Client: The target is a bacterial DUF2249 domain-containing protein: MQKELITVARATLDFYKYEEDGLTIYEYDATKCQPPEPMVNTMVGLSLLKSKNDRLVGIFFHEPFPLYDRIPLTISHEAKQLDSGDFRITFKLEE

The starting nanobody, numbered sequentially like the target, is: QVQLQESGGGLVQAGGSLRLSCAASGRTFSIVRMGWYRQAPGKERELVATIYSSGRKNYADSVRGRFTIARDNAKNTVYLQMNSLNPEDTAVYYCNAIGAEDGDVYGTPYWGQGTQVTVSS

Consultant: All structures and binding changes here come from a computational model, not from measurements.

Client: The binder's Tyr106, in CDR3, rests against the target's Phe60, Phe61, His62 and Pro64 and hydrogen-bonds to the Phe61 backbone. Would Tyr106Ile strengthen the grip?

Consultant: No, the predicted grip weakens. Isoleucine keeps Phe61 and His62 but loses Phe60, Pro64 and the hydrogen bond. This patch probably needs tyrosine's reach and polar tip.

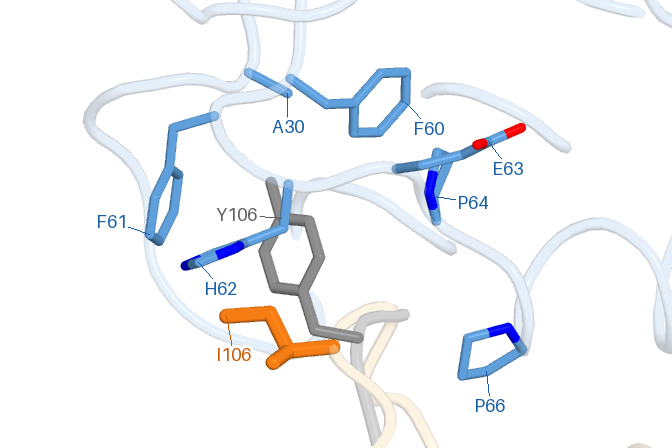
Tyr106Ile near Phe60, Phe61, His62 and Pro64, with the old side chain gray, the new one orange and target residues blue. Here and below, any dashes link polar atoms that lie close in one sampled model; the description keeps to bonds found in a majority of the models.

Client: In CDR2, Tyr52 lies against the target's Tyr68 and Asp69. Verdict on Tyr52Thr?

Consultant: Strongly detrimental in the prediction, with no reliable binding arrangement. Threonine is likely too short to replace the ring's broad contact.

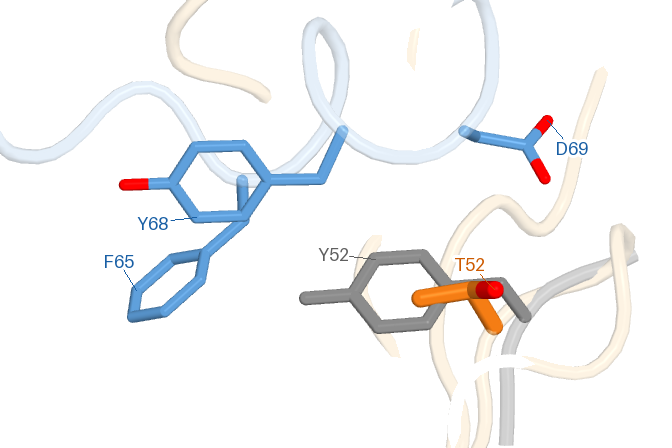
Tyr52Thr beside the target's Phe65, Tyr68 and Asp69.

Client: The binder's Ser54 hydrogen-bonds to the target's Asp69 through both backbone and side chain. What happens to affinity with Ser54His?

Consultant: Predicted affinity holds steady, so serine stays. Histidine keeps the backbone bond to Asp69, trades the other for one to the target's Tyr68 backbone, and reaches Leu73. The binder's Arg56 loses its own bond to Tyr68, so gains and losses may cancel.

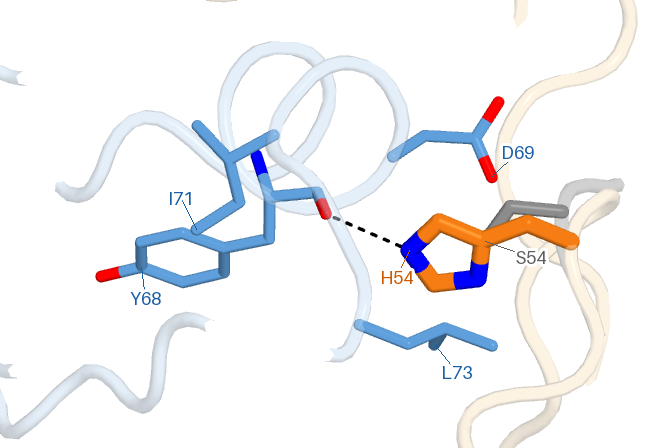
Ser54His among the target's Tyr68, Asp69 and Leu73.

Client: The binder's Arg56 hydrogen-bonds to the backbone of the target's Tyr68, Pro72 and Ile75 and contacts Ile71 and Leu73. Asp104 grazes the target's Met39 and Pro66, and Gly107 grazes Pro66. Is Arg56Ile + Asp104Asn + Gly107Glu predicted to improve on the current lead?

Consultant: No, it is a large step backward, and the model cannot place it dependably. Isoleucine cannot make arginine's hydrogen bonds, a plausible cause, but the mutations are not tested separately.

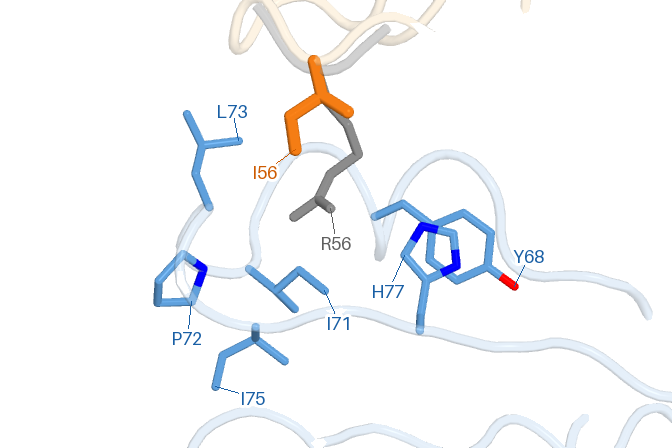
Arg56Ile, overlaid on the earlier design's pose, near the target's Tyr68, Pro72 and Ile75.

Client: Back to Ser54, which bonds to the target's Asp69. Up, down or flat for Ser54Asp?

Consultant: Predicted binding goes far down, leaving the complex uncertain. Since the larger histidine is tolerated, the likely problem is a negative charge facing Asp69.

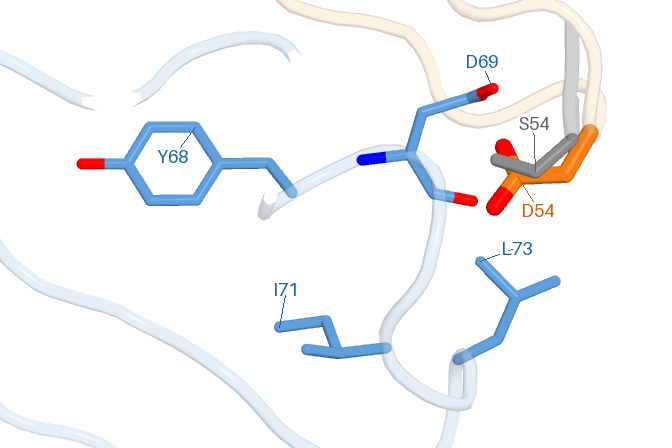
Ser54Asp, overlaid on the earlier design's pose, near the target's Tyr68 and Asp69.

Client: Ala100 in CDR3 sits against the target's Pro66. Would Ala100Ile tighten the hold?

Consultant: No, the computed hold is much weaker, and no trustworthy arrangement emerges. There is probably too little room against Pro66 for a branched side chain.

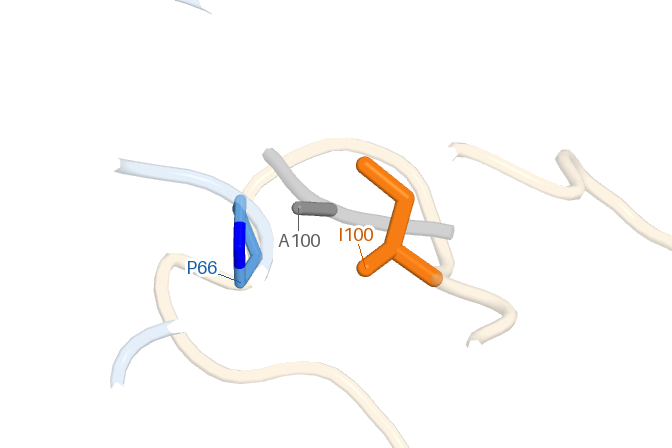
Ala100Ile next to the target's Pro66.

Client: The binder's Asp102 forms a salt bridge with the target's Arg70. Verdict on Asp102Gln?

Consultant: Neutral by prediction, so it is not kept. Glutamine only brushes Arg70, suggesting that the bridge adds little, as is common when water competes for the charges.

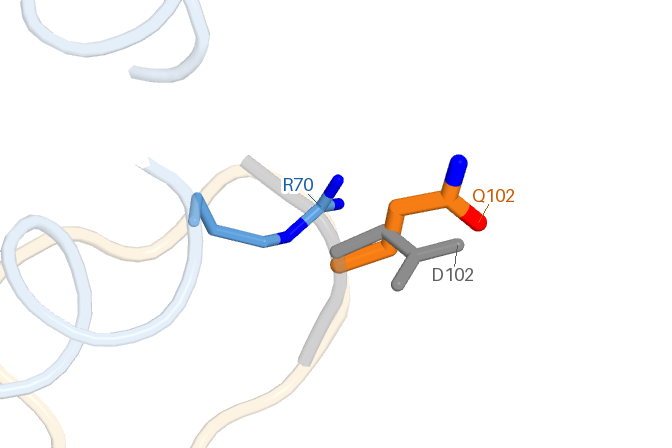
Asp102Gln facing the target's Arg70.

Client: Gly107 in CDR3 has only a glancing contact with the target's Pro66. What does Gly107Asn do to affinity?

Consultant: Modelled affinity falls. Asparagine hydrogen-bonds to the target's Glu63 backbone and meets Phe65 and Pro66, while the binder's Asp104 gains Pro35 and Pro38. However, the binder's Ile98 loses Pro66, and its Val105 loses Met39 and Leu67. The added side chain seems to shift the loop at the expense of hydrophobic contacts.

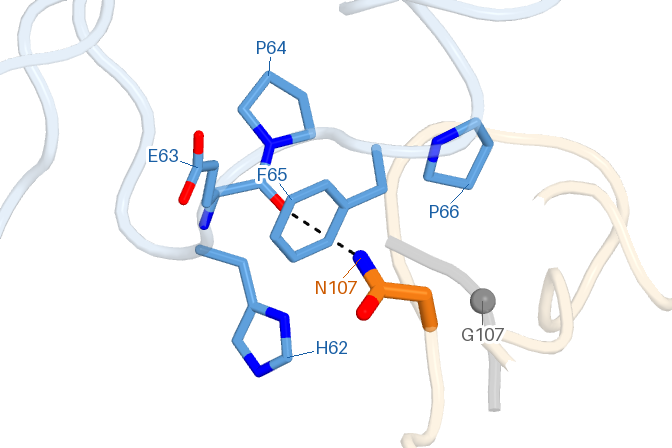
Gly107Asn near the target's Glu63, Phe65 and Pro66.

Client: Arg33 in CDR1 leans on the target's Phe65. Is Arg33Leu expected to beat the current lead?

Consultant: No, it is a predicted step backward, with its placement in doubt. Arginine's flat, charged tip can lie against an aromatic ring, which leucine may not match.

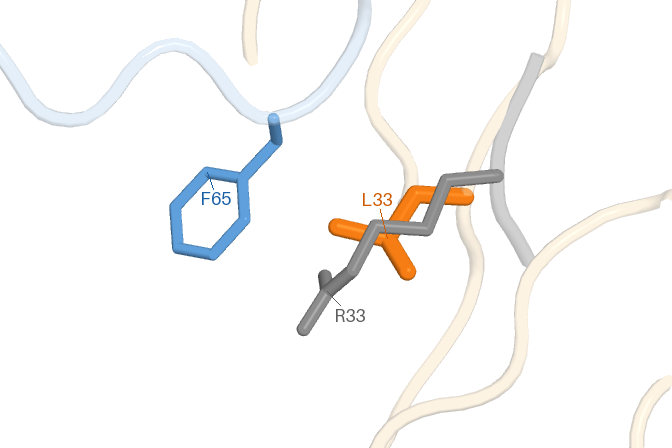
Arg33Leu beside the target's Phe65.

Client: Gly103 in CDR3 skims the target's Pro35, Pro36 and Met39. Up, down or flat for Gly103Tyr?

Consultant: Up, the model predicts, and this mutant becomes the current lead. Tyrosine settles against Pro36 and Met39. Aromatic rings pair well with proline and methionine, so it likely covers nonpolar surface that glycine leaves open.

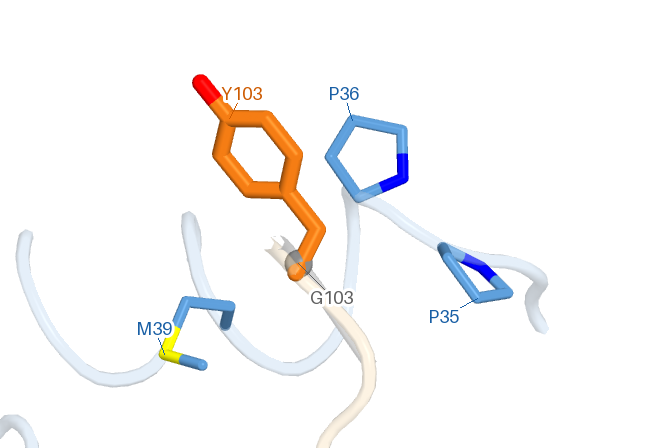
Gly103Tyr by the target's Pro35, Pro36 and Met39.

Client: With Tyr103 in place, the binder's Arg33 still meets the target's Phe65. Would Arg33Leu strengthen this version's grip?

Consultant: No, the predicted grip weakens greatly. Leucine does reach Phe65, but the binder's Arg56 loses its bond to the target's Tyr68 backbone and its contact with His77. Nonpolar contact alone appears insufficient, and Arg33 may help position the binder.

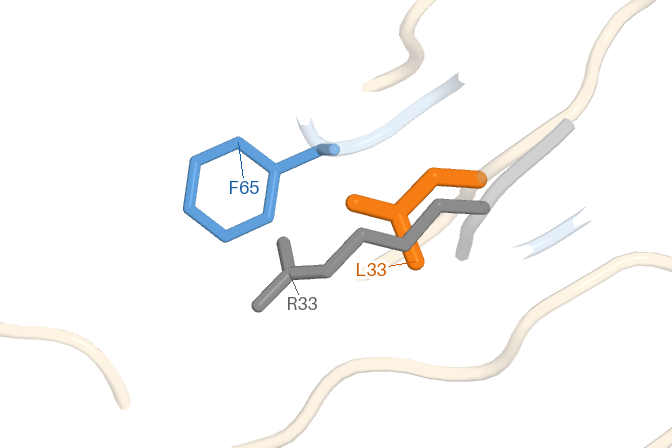
Arg33Leu in the Tyr103 design, beside the target's Phe65.

Client: The binder's Tyr52 contacts the target's Tyr68 and Asp69, and its Asp102 pairs with Arg70. Verdict on Tyr52Gln + Asp102Gln?

Consultant: Severely detrimental as computed, with no convincing complex. Asp102Gln alone is neutral in the starting design, so suspicion falls on losing the Tyr52 ring, consistent with the threonine mutant.

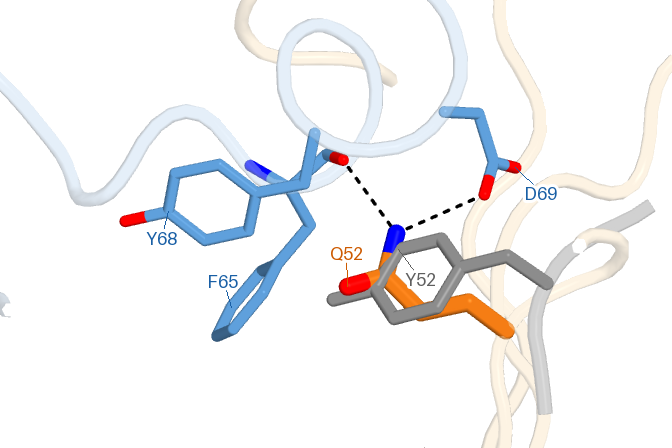
Tyr52Gln near the target's Phe65, Tyr68 and Asp69.

Client: Val105 in CDR3 nestles among the target's Pro38, Met39, Phe60, Pro64 and Leu67. What happens to affinity with Val105Ala?

Consultant: Predicted affinity falls. Alanine loses Phe60 and only grazes the rest, though the binder's Tyr103 picks up the target's Val40. The smaller side chain probably leaves this hydrophobic pocket underfilled.

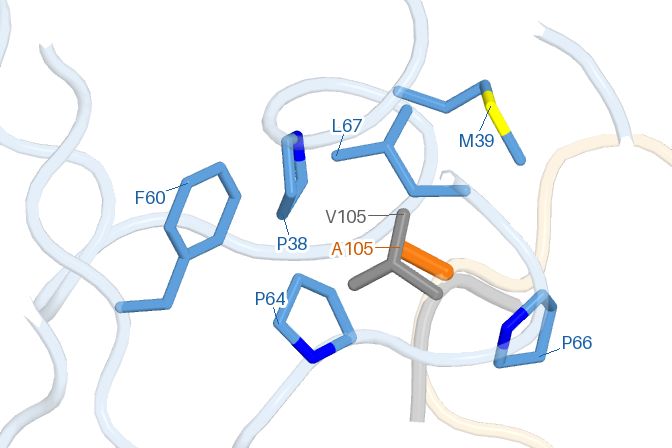
Val105Ala among the target's Pro38, Met39, Phe60, Pro64 and Leu67.

Client: The binder's Glu101 brushes the target's Arg70, and Asp102 makes the salt bridge to it. Is Glu101Ala + Asp102Arg predicted to improve on the current lead?

Consultant: Yes, an improvement, and both mutations carry forward. Ala101 brushes Arg70, while Arg102 lightly touches the target's Met39 and Arg70. The contacts do not explain the gain, and neither mutation can be credited alone, but the salt bridge again looks dispensable.

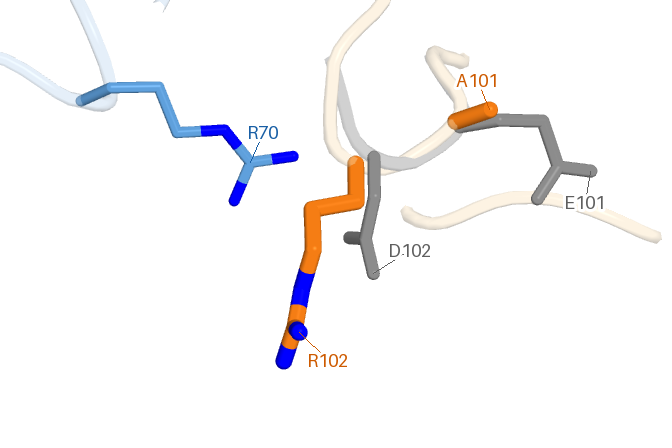
Glu101Ala + Asp102Arg near the target's Arg70.

Client: The binder's Lys57 and Gly99 have no consistent target contact, and Asp104 just reaches the target's Pro66. Up, down or flat for Lys57Ile + Gly99Thr + Asp104Met?

Consultant: Up in the prediction, making this the current lead. Met104 rests on the target's Pro35, although the binder's Tyr103 loses Met39. Ile57 and Thr99 form no lasting contacts. Methionine plausibly suits the proline surface better than aspartate, but the other mutations could contribute through loop shape.

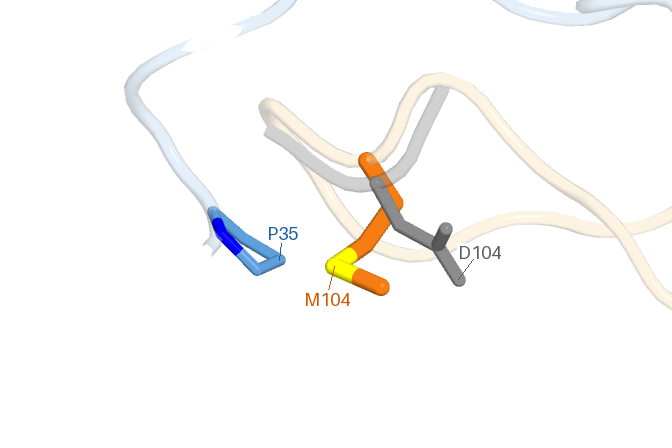
Asp104Met beside the target's Pro35.

Client: The binder's Arg33 lies on the target's Phe65, and Gly107 skims Pro66. Would Arg33Lys + Gly107Ala strengthen the grip?

Consultant: No, the predicted grip is far weaker and the arrangement unreliable. Lysine keeps the charge but lacks arginine's flat tip, and alanine may crowd or stiffen the loop. Either could be responsible.

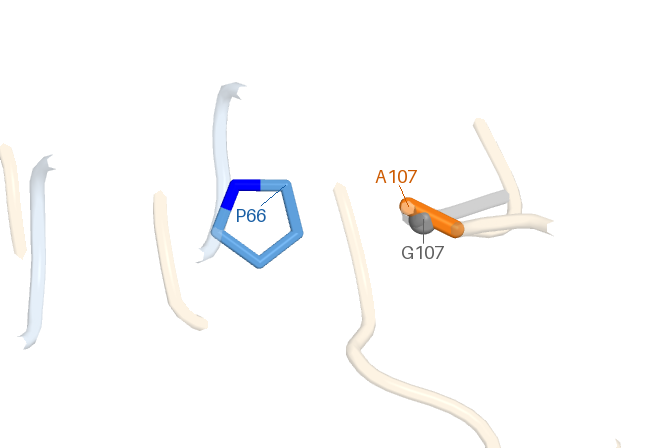
Gly107Ala, overlaid on the earlier design's pose, near the target's Pro66.

Client: Which design comes out best overall?

Consultant: The one carrying Lys57Ile + Gly99Thr + Glu101Ala + Asp102Arg + Gly103Tyr + Asp104Met, predicted to bind far better than the start through a confidently modelled interface: QVQLQESGGGLVQAGGSLRLSCAASGRTFSIVRMGWYRQAPGKERELVATIYSSGRINYADSVRGRFTIARDNAKNTVYLQMNSLNPEDTAVYYCNAITAARYMVYGTPYWGQGTQVTVSS

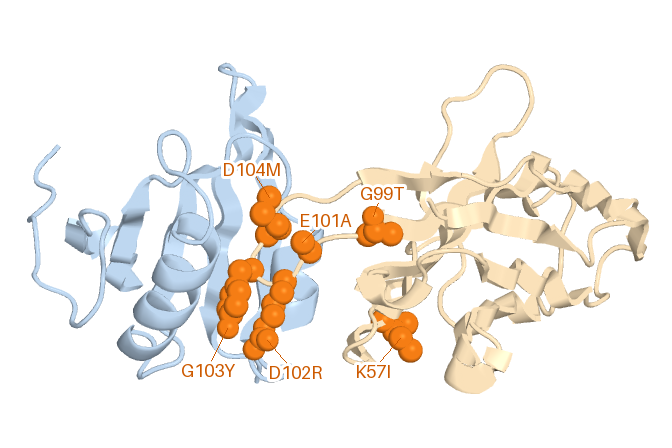
The final complex, with the target pale blue, the binder pale orange and side chains that differ from the start as orange spheres.

Client: What does this target want from a binder?

Consultant: The predictions favor nonpolar contact with its Phe60 to Leu67 stretch and hydrogen bonds around Tyr68 to Ile75. On the binder, that means valine filling the pocket at 105, tyrosine at 106 bonding to the Phe61 backbone, arginine at 33 against Phe65, and an aromatic ring at 52 against Tyr68 and Asp69. Ser53 and Ser54 bond to Asp69, with histidine tolerated at 54, while Arg56 bonds to the target's backbone.

The predicted gains all involve CDR3: tyrosine at 103 facing Pro36 and, within combined mutations, methionine at 104 on Pro35 and the loss of acidic residues at 101 and 102. A salt bridge to Arg70 appears unnecessary. The predictions argue against a negative charge at 54, added bulk at 100 or 107, smaller side chains at 52, 105 or 106, and replacing Arg33.